# Fitting a helical minibinder to the loops of a zinc finger

How do you settle stiff helices against a surface that is part oil, part charge and part bare backbone? That is the problem posed by this CHC2-type zinc finger domain-containing protein from Alphaproteobacteria, whose loops and short strands put greasy side chains next to lysines and arginines. A structure prediction model supplies every structure and outcome here; nothing is measured in an assay.

The target: MTNPAETLKRSLSPERYYTKTLKGCFGKPTRQGWHMWEGLCPFHADTRPGSFVVNKATGAFKCFSCGEQGGDIITFHMKANHVGFLGALKELKGGL

The starting 63-residue minibinder: MSEEEFEEYVELLKRYDPGEAFRRFAERLLEREGEEGLERLLEDDDAFELFSEAKERVRRERS

A model of the two together, with the target as the first chain:
Amino acid sequence: MTNPAETLKRSLSPERYYTKTLKGCFGKPTRQGWHMWEGLCPFHADTRPGSFVVNKATGAFKCFSCGEQGGDIITFHMKANHVGFLGALKELKGGL
Amino acid sequence: MSEEEFEEYVELLKRYDPGEAFRRFAERLLEREGEEGLERLLEDDDAFELFSEAKERVRRERS
Repeated sequence: MTNPAETLKRSLSPERYYTKTLKGCFGKPTRQGWHMWEGLCPFHADTRPGSFVVNKATGAFKCFSCGEQGGDIITFHMKANHVGFLGALKELKGGL
Repeated sequence: MSEEEFEEYVELLKRYDPGEAFRRFAERLLEREGEEGLERLLEDDDAFELFSEAKERVRRERS
């Protein structure tokens, strides 16, 4: 069986999470699931779309402007909300 | 990502902030190679690190 973080990731959709969490929408897909985010990066005082990308399959993210990155929506949640790993799991498990 | 593309991004960083430099780089790539070029860039695991290196190089040259 998988660890609790992997179990949670299987119950959550990166697509739904980013759609609910970020203003904007997914841009055109690549073959491996990367999308330019049609909206601003949440990690710096961003002014224009075009530098933040997300992976719809894995939840990974990267910003070519500020350099923030992570491999899944748990890491995104930790960085975006300034919470630790266990706090992020609790918040994501709660659906809000 | 080619060495020519790396140097192209470095030159853009000399004139623009990193976000604008990347956006202009991406626009040039779209013009040159179409959506396939941008897809290649976004899927290139090393390209993100090279853009970070370009930012550091420009910072060093300004200090």

Mutations are always in the binder, and each variant is compared with the baseline, the best design so far.

## Around target F64 and S65

Q: What does P18->L/L42->Y do?

A: The predicted effect is negative. L18 rests on target S65 as proline does, and Y42 in helix 3 keeps leucine's contacts with target T30, M36, V53 and F64. Nearby, though, binder E39 and E43 lose hydrogen bonds to the target's R31 backbone, so the bulkier ring may be nudging the helix.

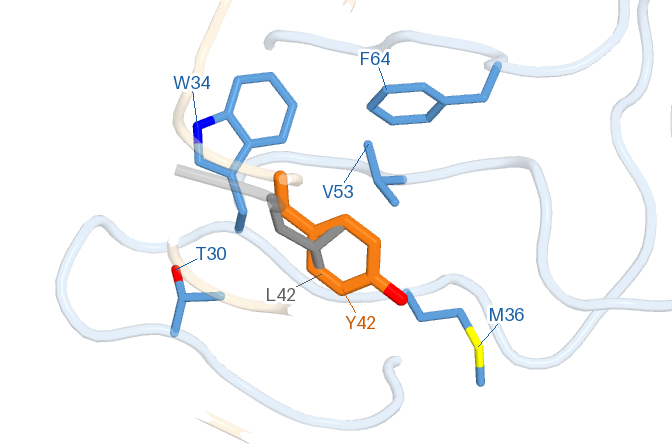
L42->Y beside target T30, M36, V53 and F64, with the old side chain gray, the new one orange and the target blue. These views use one predicted model apiece and draw its polar contacts as dashes; some don't hold up in repeat predictions, and the text doesn't count them.

Q: How does F22->L/E35->D/F51->H/K55->Q fare?

A: Its predicted effect is strongly negative, and the model cannot place the binder reliably. In the baseline, F22 and F51 press on target F64, E35 pairs with target K28, and K55 hydrogen-bonds to the target backbone at F64 and S65. Any of these changes could be responsible.

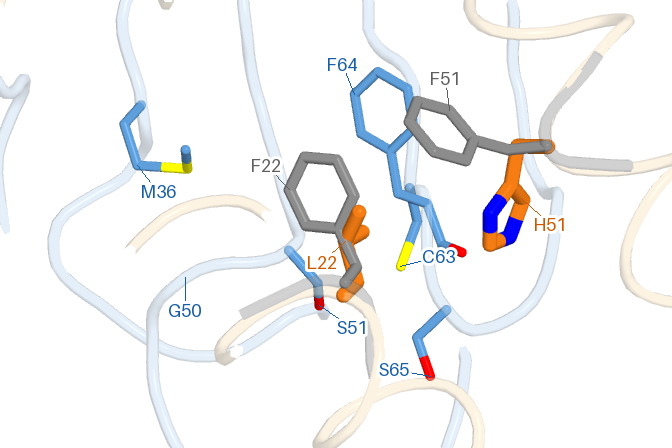
F22->L and F51->H laid onto the baseline's pose, near target G50, S51 and F64.

Q: What about P18->M/K55->F?

A: The pair has a large negative predicted effect, leaving the pose uncertain. Both original residues meet target S65. Phenylalanine cannot donate lysine's hydrogen bonds, a plausible cost, though M18 may contribute.

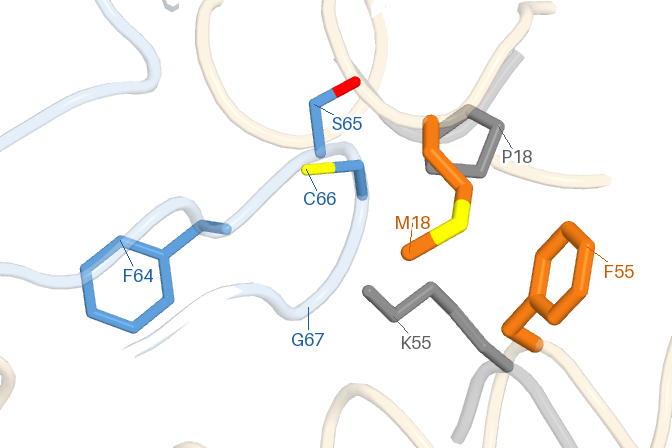
P18->M and K55->F by target F64, S65 and C66.

Q: What happens with Y9->R/F48->Q?

A: The predicted effect is sharply negative, with no dependable pose. Y9 only grazes target F64, whereas F48 in helix 4 spreads across target K62, C63, F64, G67 and Q69. A polar amide probably replaces that broad ring poorly.

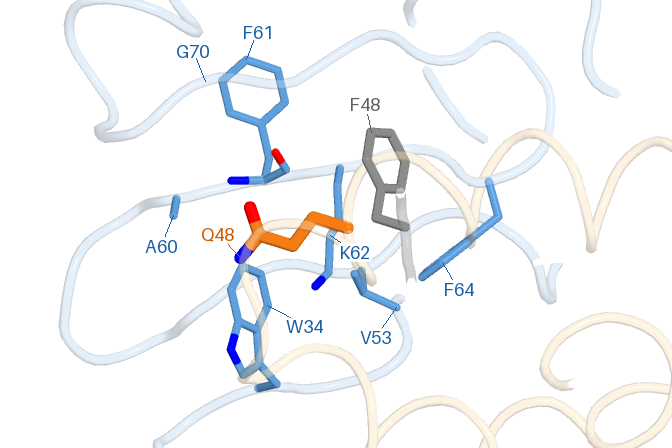
F48->Q superposed on the baseline's pose, near target V53, K62 and F64.

Q: And Y9->R/F51->I?

A: Here too the predicted effect is strongly negative and the placement unresolved. Isoleucine is greasy but lacks the flat face that F51 offers target F64. Since Y9->R appears in both this variant and the previous one, neither phenylalanine swap can be blamed alone.

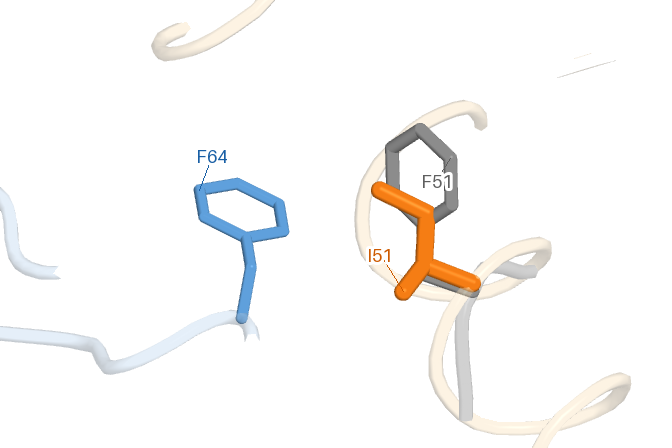
F51->I laid onto the baseline's pose beside target F64.

## Target R48 and the rim of the site

Q: Where does R23->Y/E49->Y lead?

A: To a large negative predicted effect, without a settled pose. R23 in helix 2 lies against target R48 despite their matching charges, while E49 only brushes target Q69. Removing the apparent repulsion brings no benefit in this combination.

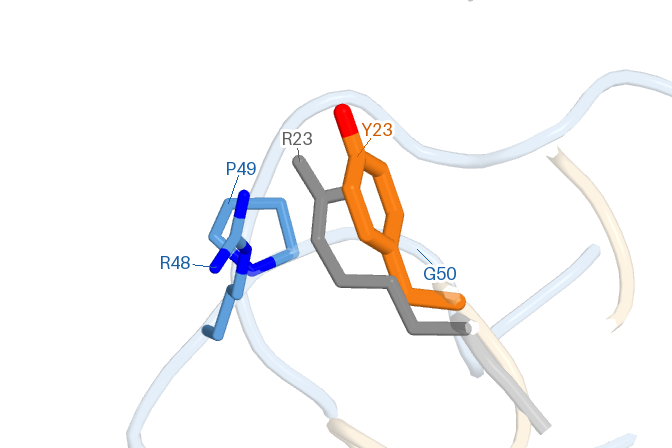
R23->Y near target R48, P49 and G50.

Q: What does L50->A/S52->N do?

A: The predicted effect is positive, and both mutations join the baseline. In helix 4, position 50 has no lasting target contact before or after, and N52 just reaches target G67. Binder E43 gains packing against target W34, but these small shifts do not clearly explain the gain.

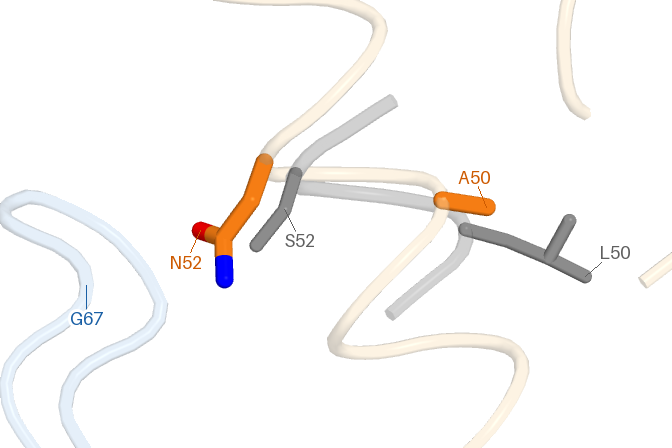
S52->N and L50->A, with target G67.

Q: How does R23->E/F48->I fare?

A: Its predicted effect is strongly negative. E23 forms a salt bridge with target R48, but gives up arginine's packing on R48 and G50 and its hydrogen bond to the R48 backbone. I48 misses target C63, and binder D45 loses its salt bridge with target K62. The new charge pair apparently cannot pay for the looser fit.

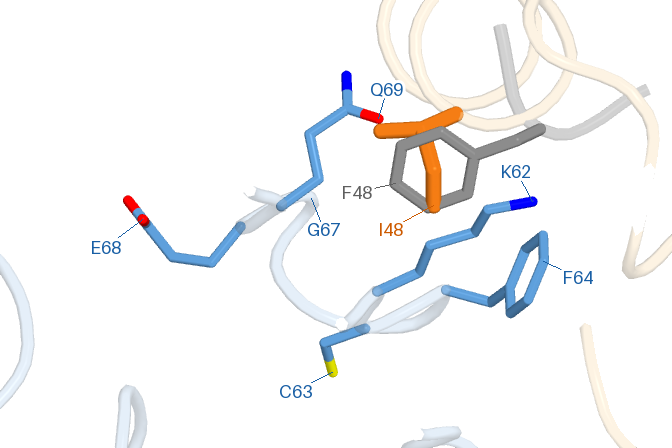
F48->I against target K62, C63, F64, G67 and Q69.

Q: What about E27->R/E39->A?

A: This pair has a positive predicted effect and is carried forward. Position 27 stays clear of the target, and A39 leans on target T30 just as glutamate does. The contacts offer no obvious reason for the improvement.

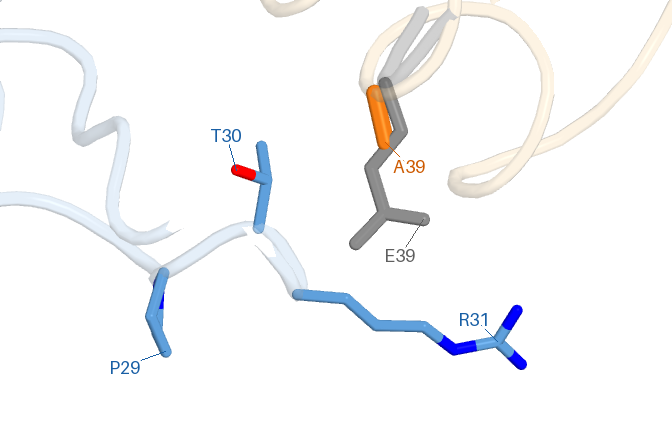
E39->A beside target P29, T30 and R31.

## Helix 3 and its neighbors

Q: What happens with L42->W/F51->V?

A: The predicted effect is heavily negative. W42 keeps target T30, M36 and V53 but loses F64, which the smaller V51 still touches. Binder E43 also drops its hydrogen bond to the target's Q32 backbone. As with tyrosine, a ring at 42 may be too bulky, though valine could share the blame.

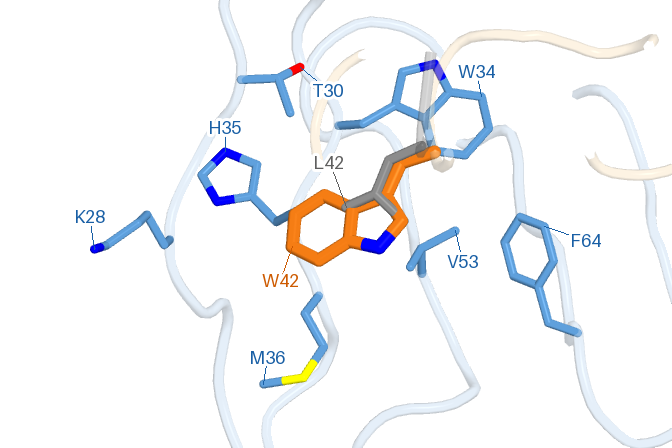
L42->W among target T30, W34, M36, V53 and F64.

Q: And P18->A/R23->E?

A: A large negative predicted effect follows, and the model finds no convincing arrangement. The mutations alter proline's contact with target S65 and arginine's with target R48 and G50. Charge complementarity alone seems a poor guide here.

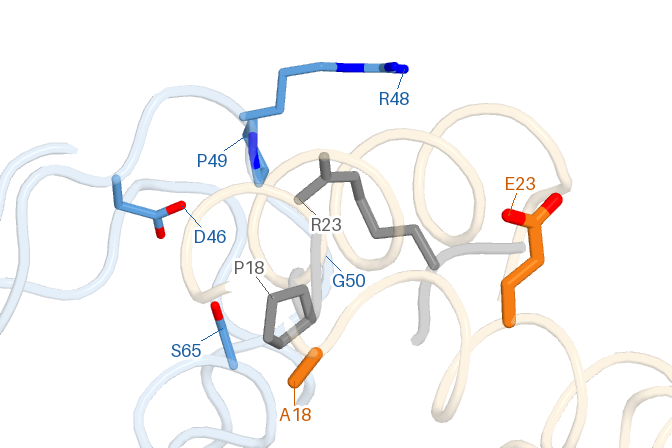
R23->E and P18->A laid onto the baseline's pose, near target R48, G50 and S65.

Q: Where does E43->R/K55->F lead?

A: The predicted effect is strongly negative, with the docking left in doubt. E43 hydrogen-bonds to target T30 and the backbone of R31 and Q32. Arginine's side chain donates such bonds rather than accepting them, and F55 cannot donate, so polar anchors at both ends of the site are probably lost.

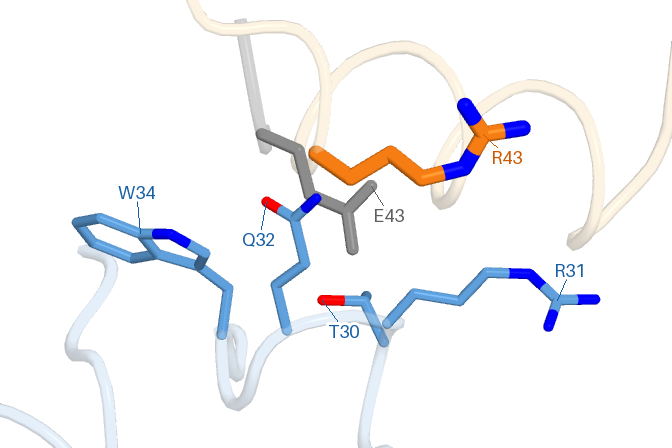
E43->R by target T30, R31, Q32 and W34.

Q: What does F6->Y/G37->A/A39->D/D44->S do?

A: The predicted effect is positive, making this the new baseline. Positions 6 and 37 have no steady target contact, D39 still meets target T30, and S44, like aspartate, skims target K62. Binder L42 actually loses its T30 contact. Alanine may stabilize helix 3 better than glycine, but the contacts do not explain the result.

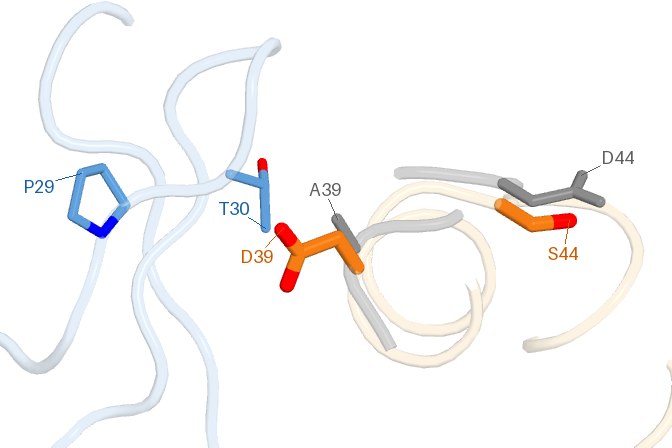
A39->D and D44->S, with target P29 and T30.

## Across the aromatic patch and its flanking loops

Q: How does F48->W/K55->N fare?

A: Its predicted effect is negative. W48 trades packing on target C63 for a hydrogen bond to that residue's backbone. The shorter N55 still bonds to the target backbone at S65 but not at F64, and binder L42 slips off target V53. Either mutation could be loosening the fit.

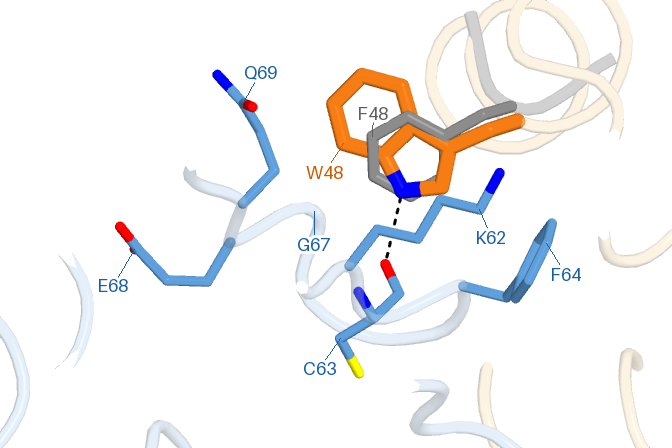
F48->W against target K62, C63, F64, G67 and Q69.

Q: What about F22->W/R23->E?

A: The combination has a large negative predicted effect. W22 keeps target F64 but leaves G50 and S51 for M36, while E23 again pairs with target R48. Binder P18 and G19 both lose target S65. Although binder D39 gains hydrogen bonds, helix 2 seems pushed out of its seat.

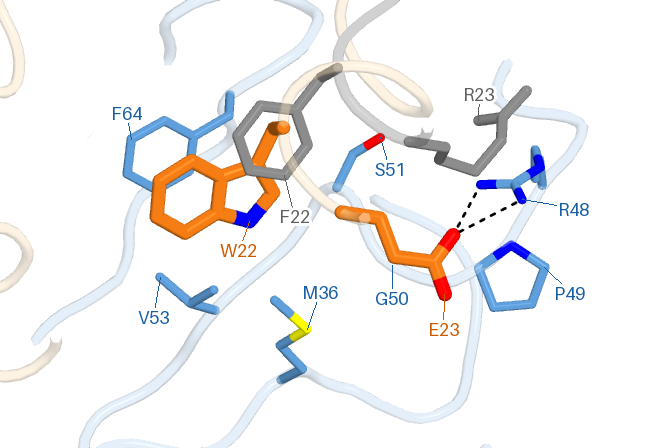
F22->W and R23->E near target M36, R48, G50, S51 and F64.

Q: What happens with F22->I/K55->R?

A: The predicted effect is negative. R55 preserves lysine's backbone hydrogen bonds and adds packing on target S65 and C66. However, I22 keeps only target F64, losing G50 and S51, and binder L42 loses target V53. The missing ring is the likelier cost, though it is not tested alone.

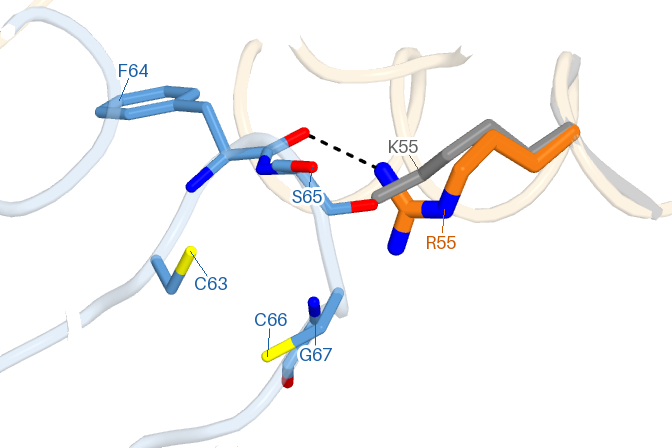
K55->R alongside target F64, S65 and C66.

Q: And G19->A/R23->E/L41->V/E43->Q?

A: The predicted effect is strongly negative. A19 loses glycine's backbone hydrogen bond to target S65, E23 merely grazes target P49 and G50, and V41 gives up a faint touch on target F64. Q43 packs on target Q32 without glutamate's hydrogen bonds, and binder L42 leaves target M36 and V53. The damage is too widespread to assign.

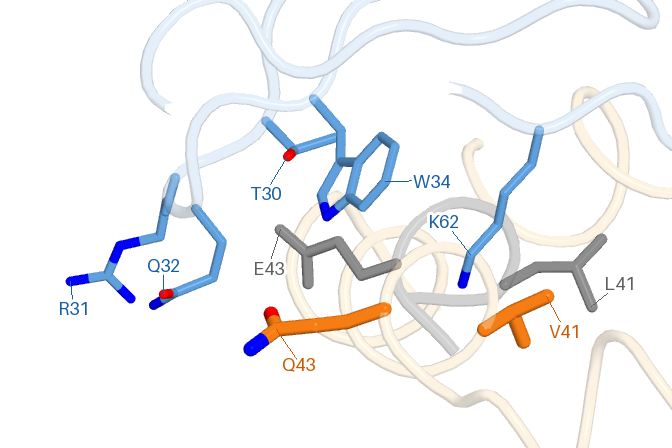
E43->Q and L41->V, with target T30, R31, Q32, W34 and K62.

## What this target wants

The best design carries F6->Y/E27->R/G37->A/E39->D/D44->S/L50->A/S52->N. Its predicted effect relative to the start is strongly positive, and its interface is modelled with confidence.

Its sequence: MSEEEYEEYVELLKRYDPGEAFRRFARRLLEREGEEALDRLLESDDAFEAFNEAKERVRRERS

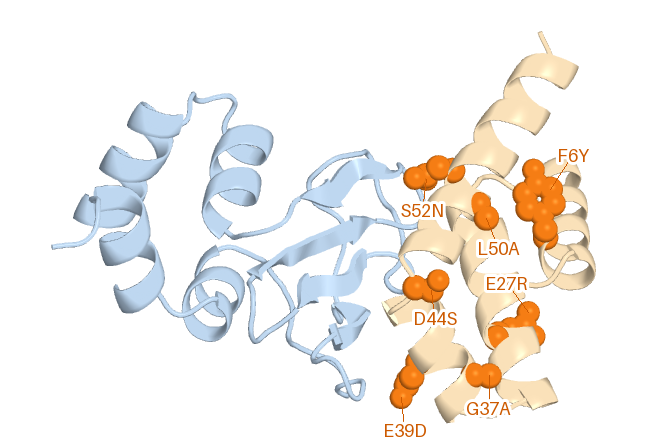
The final complex, with the target pale blue, the binder pale orange and side chains that differ from the start as orange spheres.

The predictions favor a hydrophobic center built around target F64: phenylalanines at binder positions 22, 48 and 51, and a leucine at 42 that also reaches target M36 and V53. Variants with larger, smaller or more polar residues there all fare worse, although mutations always come in groups, so individual preferences remain inferences.

Around that center, the predictions favor a hydrogen-bond acceptor, E43, at the target's T30 to Q32 loop and a long donor, K55, at its F64 and S65 backbone. Compact P18 and G19 sit against target S65, while acidic E35 and D45 pair with target K28 and K62.

They also argue against reversing R23 just because it faces target R48: every variant with glutamate there is predicted to be far worse, even when the salt bridge forms. The modelled gains come from leaving these anchors intact and adjusting the rim and positions away from the target.